The starting design was a 91-residue minibinder against TsaB, a tRNA threonylcarbamoyltransferase complex subunit from Rhodospirillales.

Target: MNILVFDTASPMCSSAIFADGAVVAKNHKLITHQHAEILIPMIEQTLSDAKMDYIDLNLIGTTTGPGSFTGIRIGLATARGLSLACNIPLIGVTNFEVLANAVSRTDRVGQRILIILETKRDDFYVCVYSERLDLIYGPTTIEGGDLEGLVDPGKTIILGDGVKRAMPFFARSGTTLTGKKTKNNIELQMIAVLVNDRFNLDAKLEKPRPMYINPPNIN

Starting binder: DDIRIQIFAGALFALQNPDKYFDPDDFPDDDDSDDFDDLIDIFVRILKKSGLTYDDLDDIEKVIEKEYPEAGSKEFKEFLKKIRKLFKEEN

A model of the two together, with the target as the first chain:
């Protein structure tokens, strides 16, 4: 099972190929606003590094956001073009799902999981999950001054690319967080795991939907 | 390179027809019309960086007409005219 995965919604444009659950090639580039411009060349380089052609692919997985509006649209258009041209399934996963599922069962015990993503504005995209990965708040936007209301003191793990900008708000409010090490970036292997699991569970696939989180009065 | 032409044809079709390949409720307000022109510019750069030529656009259009007959709208023809114009300009 050869799976191509990529993410264009976060600040790092990245792609990888997994063969039977093992990474065989991956590429990434940190750029500010032109992820989609390099996406197709990066995918072709990843195929070349894996010593594969497009016909060797069995499944495509990609992230659907929230994140870069332009990145999400170009990424999904590219993914649909690949799916149609190669006649293979396409499965999307949200950036929230990828980050939440990357927290180990051991680390989740007794914890809320607060995911904080960048919006390119003063607010943040947020979701809160239970230790069982049930969604308990969001997806929505929130102002930094209101982040403390999402925290169960001493029992909340935070992660996501918005965490660095969020930390001063927690420090100013005196909010107590769980001091566990977390990975704040999208892990391509987690995309592949979720996409593969979803493929095995559901025969009705295709047409993943972008996650756009508009200001509260729009959506 | 037939598969690459098919990939770009599918991607161009999906960009112009977001309602068919993206849920309308997922899109931002229509006030983002300038953002769509930016997407066209970005996609032209993608095509050029991928080594496609102006003549390859003819093959892309043929694939779209054959594989996506619902894309034969006036809007899609105007979209392709924008792509060709931008492709002809110095980069």
């Amino acid at each position: 099972m050869n799976i191509l995965v990529f993410d264009t919604a976060s600040p790092m444009c990245s792609s990888a190929i997994f063969a039977d659950g093992a990474v065989v090639a991956k590429n990434h580039k940190l750029i500010t606003h032109q992820h989609a411009e390099i996406l197709i060349p990066m995918i072709e380089q990843t195929l070349s590094d894996a010593k594969m052609d497009y016909i060797d692919l069995n499944l495509i997985g990609t992230t659907t956001g929230p994140g870069s509006f332009t990145g999400i649209r170009i990424g999904l258009a590219t993914a649909r073009g690949l799916s149609l041209a190669c006649n293979i399934p396409l499965i999307g996963v949200t950036n929230f799902e990828v980050l939440a599922n990357a927290v180990s069962r051991t680390d989740r015990v007794g914890q809320r999981i607060l995911i904080i993503l960048e919006t390119k504005r003063d607010d943040f995209y947020v979701c809160v999950y239970s230790e069982r990965l049930d969604l308990i708040y969001g997806p929505t936007t929130i102002e930094g001054g209101d982040l403390e209301g999402l925290v169960d003191p001493g029992k909340t793990i935070i992660l996501g690319d918005g965490v660095k900008r969020a930390m001063p708000f927690f420090a100013r409010s005196g909010t107590t967080l769980t001091g566990k090490k977390t990975k704040n970036n999208i892990e391509l292997q987690m995309i592949a795991v979720l996409v593969n699991d979803r493929f095995n569970l559901d025969a009705k696939l295709e047409k993943p939907r972008p996650m756009y989180i508009n200001p509260p009065n729009i959506n | 390179d037939d598969i690459r032409i098919q990939i770009f044809a599918g991607a161009l079709f999906a960009l112009q027809n977001p309602d068919k390949y993206f849920d309308p409720d997922d899109f931002p307000d229509d006030d983002d019309s300038d953002d769509f022109d930016d997407l066209i510019d970005i996609f032209v750069r993608i095509l050029k960086k991928s080594g496609l030529t102006y003549d390859d656009l003819d093959d892309i259009e043929k694939v779209i007409e054959k594989e996506y007959p619902e894309a034969g709208s006036k809007e899609f023809k105007e979209f392709l005219k924008k792509i060709r114009k931008l492709f002809k300009e110095e980069n």

The binder's first helix laid Ile3, Ile7, Phe8, Ala14 and Leu15 across a helical face of the target, with Arg4 forming a salt bridge to target Glu44. The following loop reached target Arg80, Arg209 and Pro210, while the second helix lay against target Glu37, Ile40, Thr70 and Ile74.

All structures and binding outcomes here are computed predictions, and none has been measured. Each step made one replacement in the baseline, the best design up to that point.

## Step 1: Pro28 to Lys

Pro28, in the binder's loop, rested against target Phe69. With lysine, the modelled interaction was essentially unchanged. Lys28 found no lasting partner, suggesting that the proline's contact contributed little.

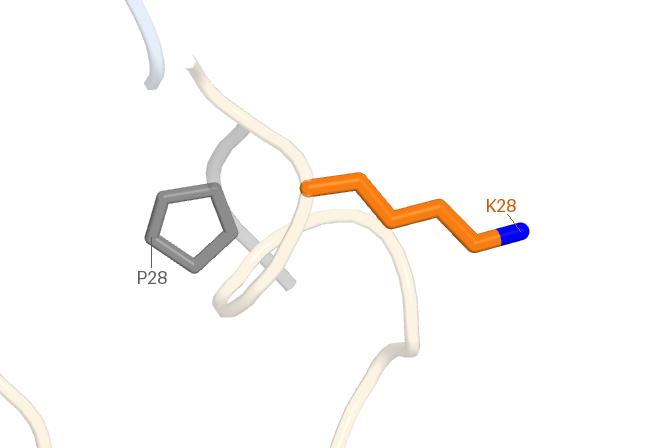
Pro28 to Lys, overlaid on the new pose, with the old side chain gray and the new orange; target residues, blue in the close-ups, are too distant to appear here. Only one of the repeated predictions is pictured each time, with dashes for its possible hydrogen bonds; the text counts only contacts that most of the models share.

## Step 2: Ala14 to Arg

Ala14, on the binder's first helix, sat against target Arg80. The arginine variant scored far below the baseline and could not be placed reliably on the target. A long, positive side chain probably crowded this spot and repelled Arg80.

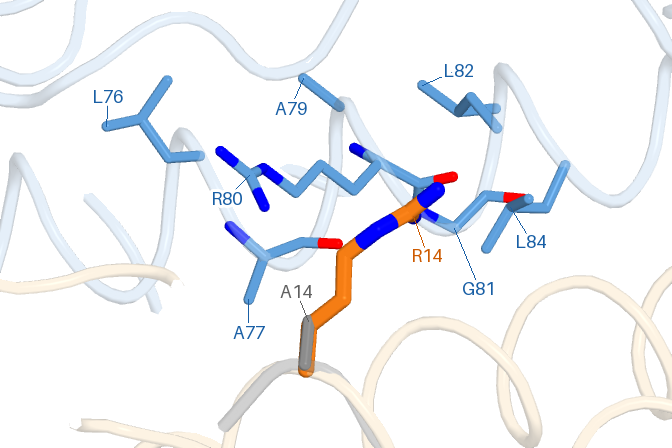
Ala14 to Arg, laid onto the earlier pose, among target residues including Ala77, Arg80 and Leu84.

## Step 3: Asp25 to Ser

Binder loop residue Asp25 had no consistent contact with the target. Serine scored level with the baseline. It made no lasting contact either, so this charge seemed dispensable.

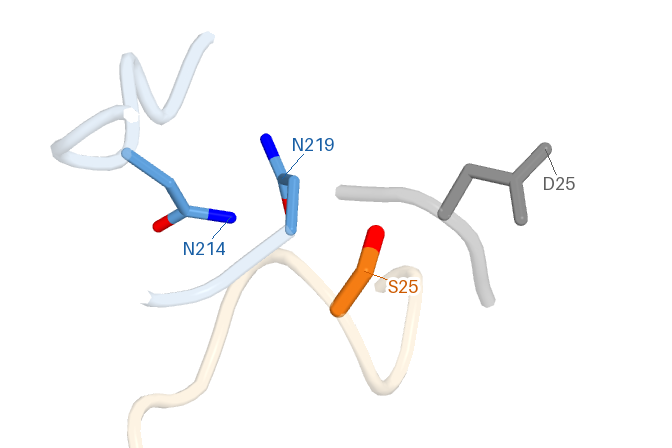
Asp25 to Ser, overlaid on the new pose, with target Asn214 and Asn219.

## Step 4: Phe8 to Met

Phe8, on the first helix, leaned on target Ile40. Methionine weakened the modelled interaction. It still reached Ile40, and binder Ile42 picked up target Ala36, but a flexible chain may cover isoleucine less well than a broad, rigid ring.

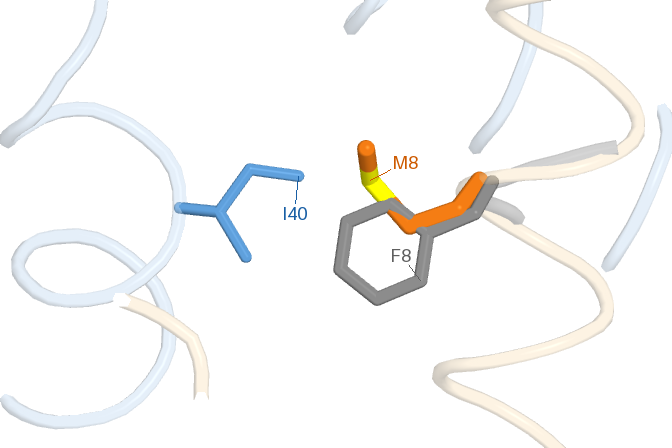
Phe8 to Met beside target Ile40.

## Step 5: Ala14 to Gly

Glycine removed the methyl group with which Ala14 met target Arg80. This variant scored below the baseline. Gly14 only grazed Arg80, and glycine also tends to destabilize helices. Together with step 2, this suggested a site suited to a small side chain.

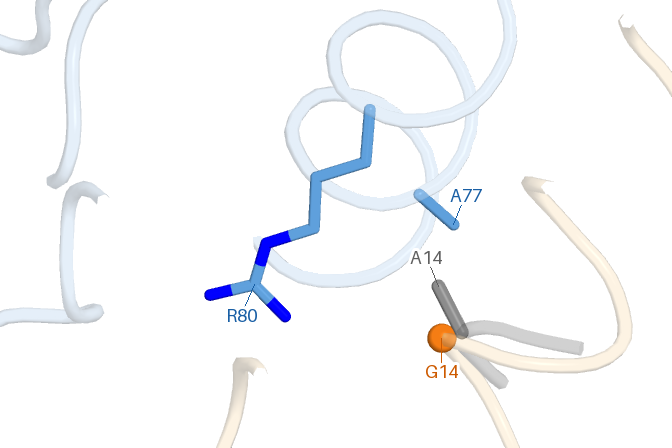
Ala14 to Gly with target Ala77 and Arg80.

## Step 6: Tyr21 to Ala

Tyr21, in the binder's loop, lay against target Arg80 and shared a backbone hydrogen bond with it. Alanine made little difference to the modelled interaction. Ala21 merely brushed target Arg209, but the binder shifted: its Leu15 gained a backbone hydrogen bond to target Arg73, and its Phe27 met target Phe69. These contacts may have offset the loss.

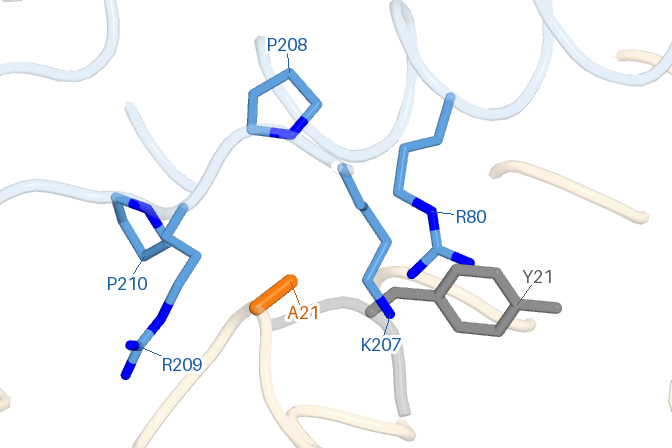
Tyr21 to Ala with target Arg80 and Lys207 through Pro210.

## Step 7: Lys20 to Gln

Lys20, in the same loop, only skimmed target Lys207. The glutamine variant scored about the same as the baseline. Gln20 stayed equally peripheral, and binder Phe22 lost touch with target Leu76. Removing a positive charge near another brought no evident benefit.

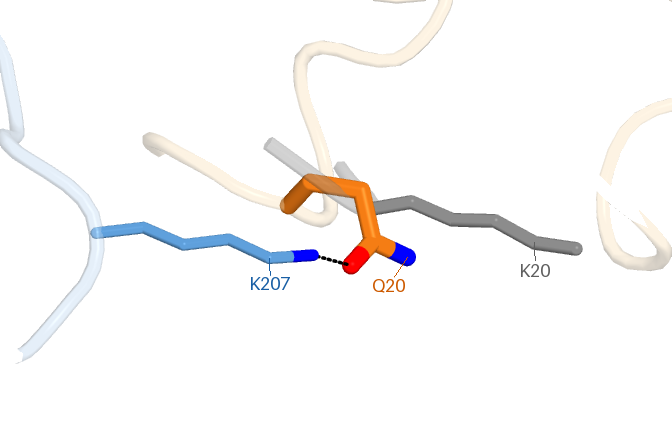
Lys20 to Gln near target Lys207.

## Step 8: Arg45 to Ile

Arg45, on the binder's second helix, lay against target Glu37. With isoleucine the modelled interaction got weaker. No dependable pose emerged, so the explanation is tentative: a long, positive side chain may suit this acidic neighbor better than a short, branched one.

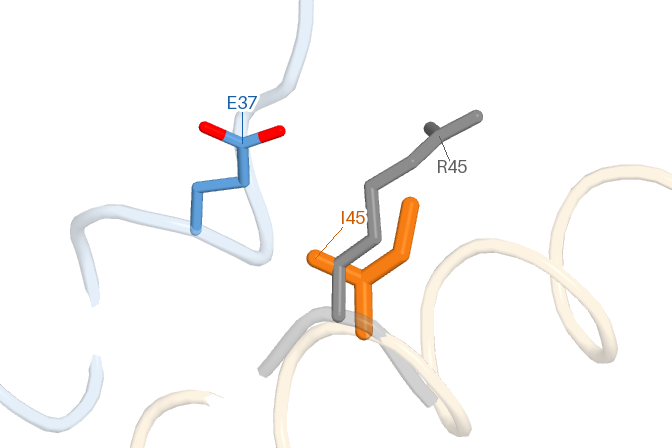
Arg45 to Ile near target Glu37.

## Step 9: Pro18 to Ser

Pro18, in the binder's loop, had no regular partner on the target. Serine left the modelled interaction about where it was. Ser18 made only glancing contact with target Arg73, apparently too little to matter.

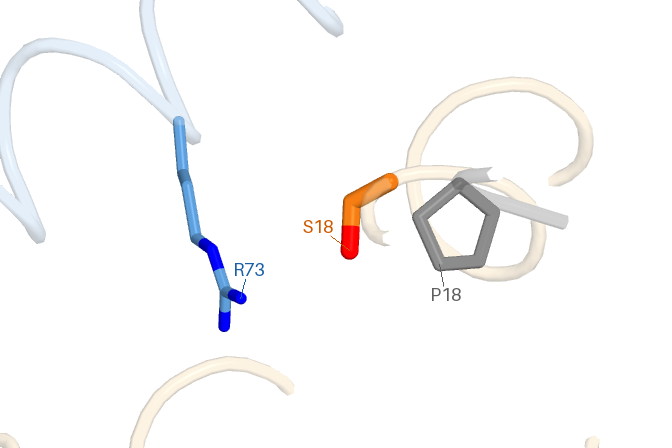
Pro18 to Ser near target Arg73.

## Step 10: Tyr21 to Phe

This replacement removed the hydroxyl from Tyr21, the residue that lay against target Arg80 and shared a backbone hydrogen bond with it. The modelled interaction got stronger, and the variant became the baseline.

Phe21 lost that hydrogen bond but kept against Arg80 and also reached target Lys207 and Pro208. Binder Asp19 gained a salt bridge to Arg80, and binder Phe27 met target Pro210. Without its hydroxyl, the ring probably settled better against the proline and the hydrocarbon stems of arginine and lysine, something alanine was too small to do.

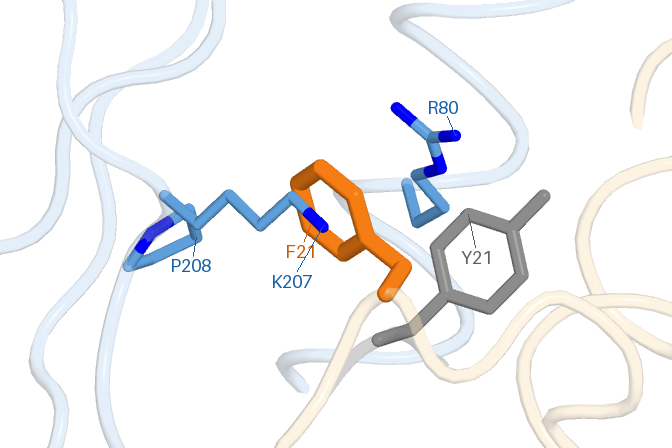
Tyr21 to Phe with target Arg80, Lys207 and Pro208.

## Step 11: Leu15 to Phe

Leu15, on the first helix, rested on target Ala77. Phenylalanine scored below the baseline. It kept Ala77 and added both side-on contact and a backbone hydrogen bond with target Arg73. Those additions do not explain the decline, though the larger ring may have fitted awkwardly.

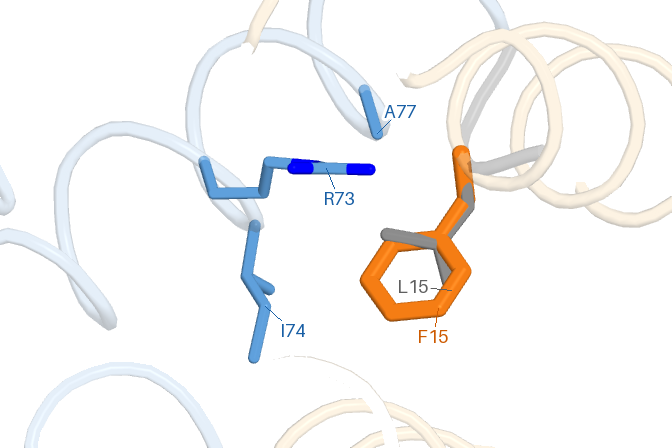
Leu15 to Phe with target Arg73, Ile74 and Ala77.

## Step 12: Asp31 to Gly

Asp31, in the binder's acidic loop, made no sustained contact with the target. Glycine left the modelled interaction much weaker.

Gly31 also had no partner. Binder Gln6 and Ile42 gained target Ala85 and Gln34, respectively, but the Asp19 salt bridge to target Arg80 disappeared, as did Phe21's contacts with target Lys207 and Pro208. Glycine may have loosened the loop that presented these residues.

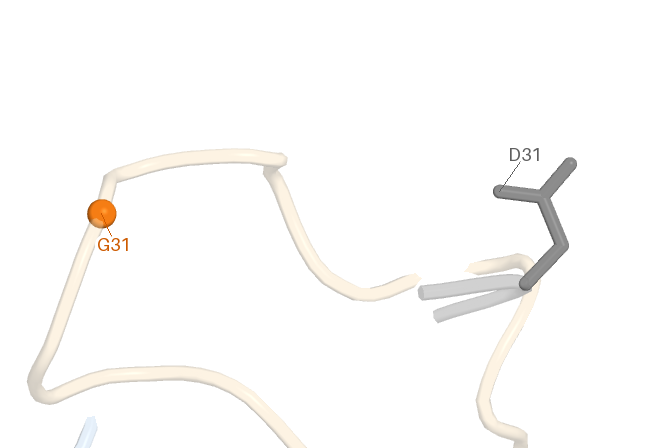
Asp31 to Gly, overlaid on the new pose, with no target residue close enough to draw.

## Step 13: Asp29 to Asn

Nearby Asp29 also lacked a stable target contact. Asparagine neither strengthened nor weakened the modelled interaction appreciably. Asn29 remained unpartnered, while binder Phe13 met target Leu84. The similarly shaped amide apparently served as well as the acid.

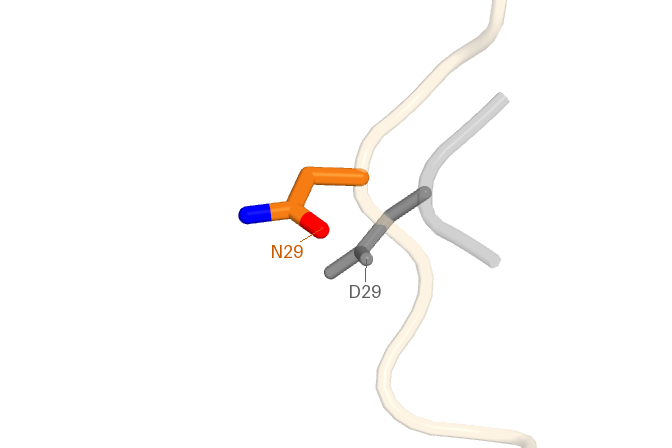
Asp29 to Asn, with no target residue close enough to draw.

## Step 14: Lys49 to Leu

Lys49, on the second helix, formed a salt bridge with target Glu37. The leucine variant scored above the baseline and took its place, carrying Phe21 forward.

Leu49 nestled against Glu37, and binder Ile42 gained target Thr70. Exposed salt bridges often contribute little because water competes for both charges. Leucine may have offered more by covering the glutamate's hydrocarbon portion and supporting the helix.

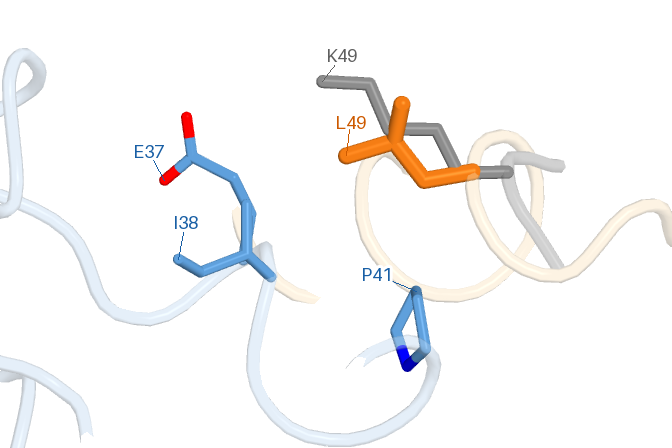
Lys49 to Leu with target Glu37, Ile38 and Pro41.

## Step 15: Asp30 to Ile

Binder loop residue Asp30 had no persistent contact with the target. With isoleucine, the design fell far below the baseline. Ile30 found no partner, and although binder Gln6 gained target Ala85, Asp19 lost target Arg80 and Phe21 lost target Lys207 and Pro208. A branched, nonpolar residue probably altered the loop's shape.

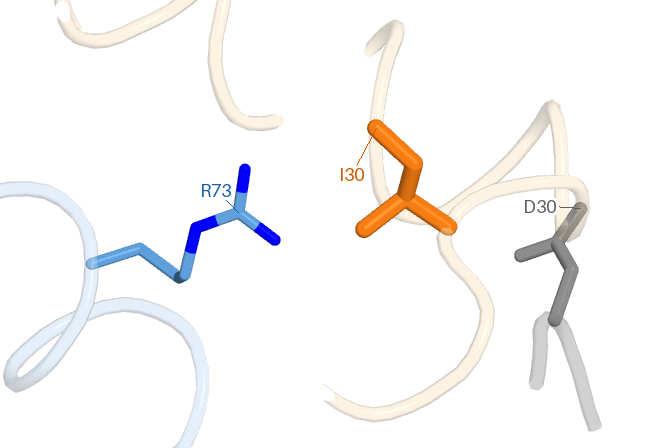
Asp30 to Ile, overlaid on the new pose, with target Arg73.

## Step 16: Asp31 to Gly

Asp31, still without a lasting target contact, was replaced by glycine in the baseline containing Leu49. The modelled interaction got far weaker.

Gly31 stayed unpartnered. Binder Lys20 and Phe21 gained backbone hydrogen bonds to target Lys207 and Arg80, respectively, and Phe21 reached target Leu84. However, Phe21 came away from Lys207, binder Ile3 left target Ala85, and the Asp19 salt bridge broke again. This supported an indirect role for Asp31 in organizing the loop.

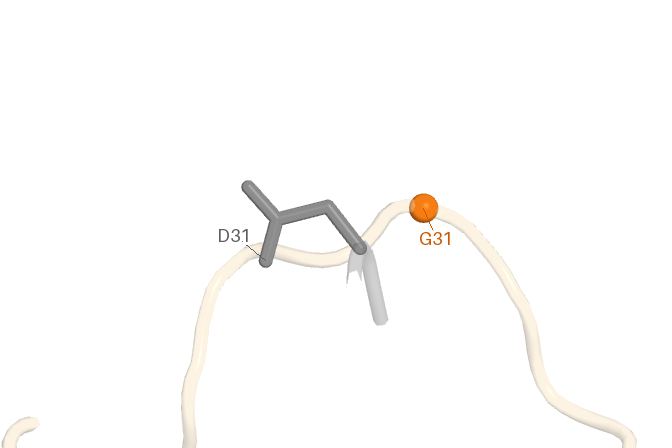
Asp31 to Gly, with no target residue near enough to appear.

## Step 17: Leu15 to Phe

In this baseline, Leu15 touched target Ala77 and had a backbone hydrogen bond to target Arg73. Phenylalanine scored far below it, and no trustworthy pose was obtained. As in step 11, the ring may have been too bulky for the site.

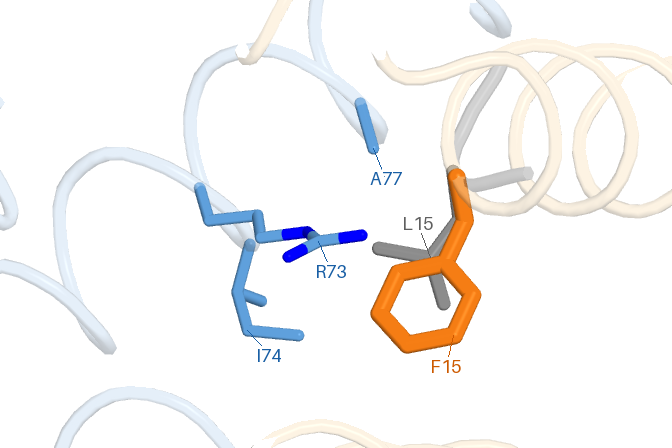
Leu15 to Phe with target Arg73, Ile74 and Ala77.

## The resulting design

The best design carried Tyr21 to Phe and Lys49 to Leu. It scored far above the start, with a confidently predicted interface.

Final binder: DDIRIQIFAGALFALQNPDKFFDPDDFPDDDDSDDFDDLIDIFVRILKLSGLTYDDLDDIEKVIEKEYPEAGSKEFKEFLKKIRKLFKEEN

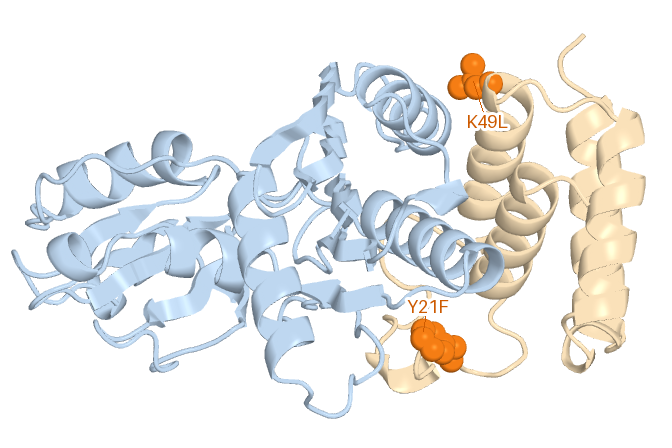
The final complex, with the target pale blue, the binder pale orange and the changed side chains as orange spheres.

## What this target wants from a binder

The predictions favor nonpolar side chains along the target's helical face. Binder Ile3 and Ile7 covered target Tyr54 and Ala85, while Leu39, Ile42, Phe43 and Ile46 gathered around target Ile74, although none of these was varied. Among tested binder positions, the preferences were an aromatic ring at 8 against target Ile40, alanine at 14 beside Arg80, and leucine at 15 over Ala77.

Near the target's charged residues, the predictions favor phenylalanine at binder position 21, against Arg80, Lys207 and Pro208, and leucine at 49 with arginine retained at 45, near Glu37. Binder Arg4, Asp19 and Asp26 supplied salt bridges to target Glu44, Arg80 and Arg209, respectively.

The predictions argue against arginine or glycine at binder position 14, extra bulk at 15, methionine at 8 and isoleucine at 45. Positions 18, 20, 25, 28 and 29 tolerated the replacements tried. Asp30 and Asp31 appear worth keeping despite having no lasting target contact, probably because they shape the loop that does make contact.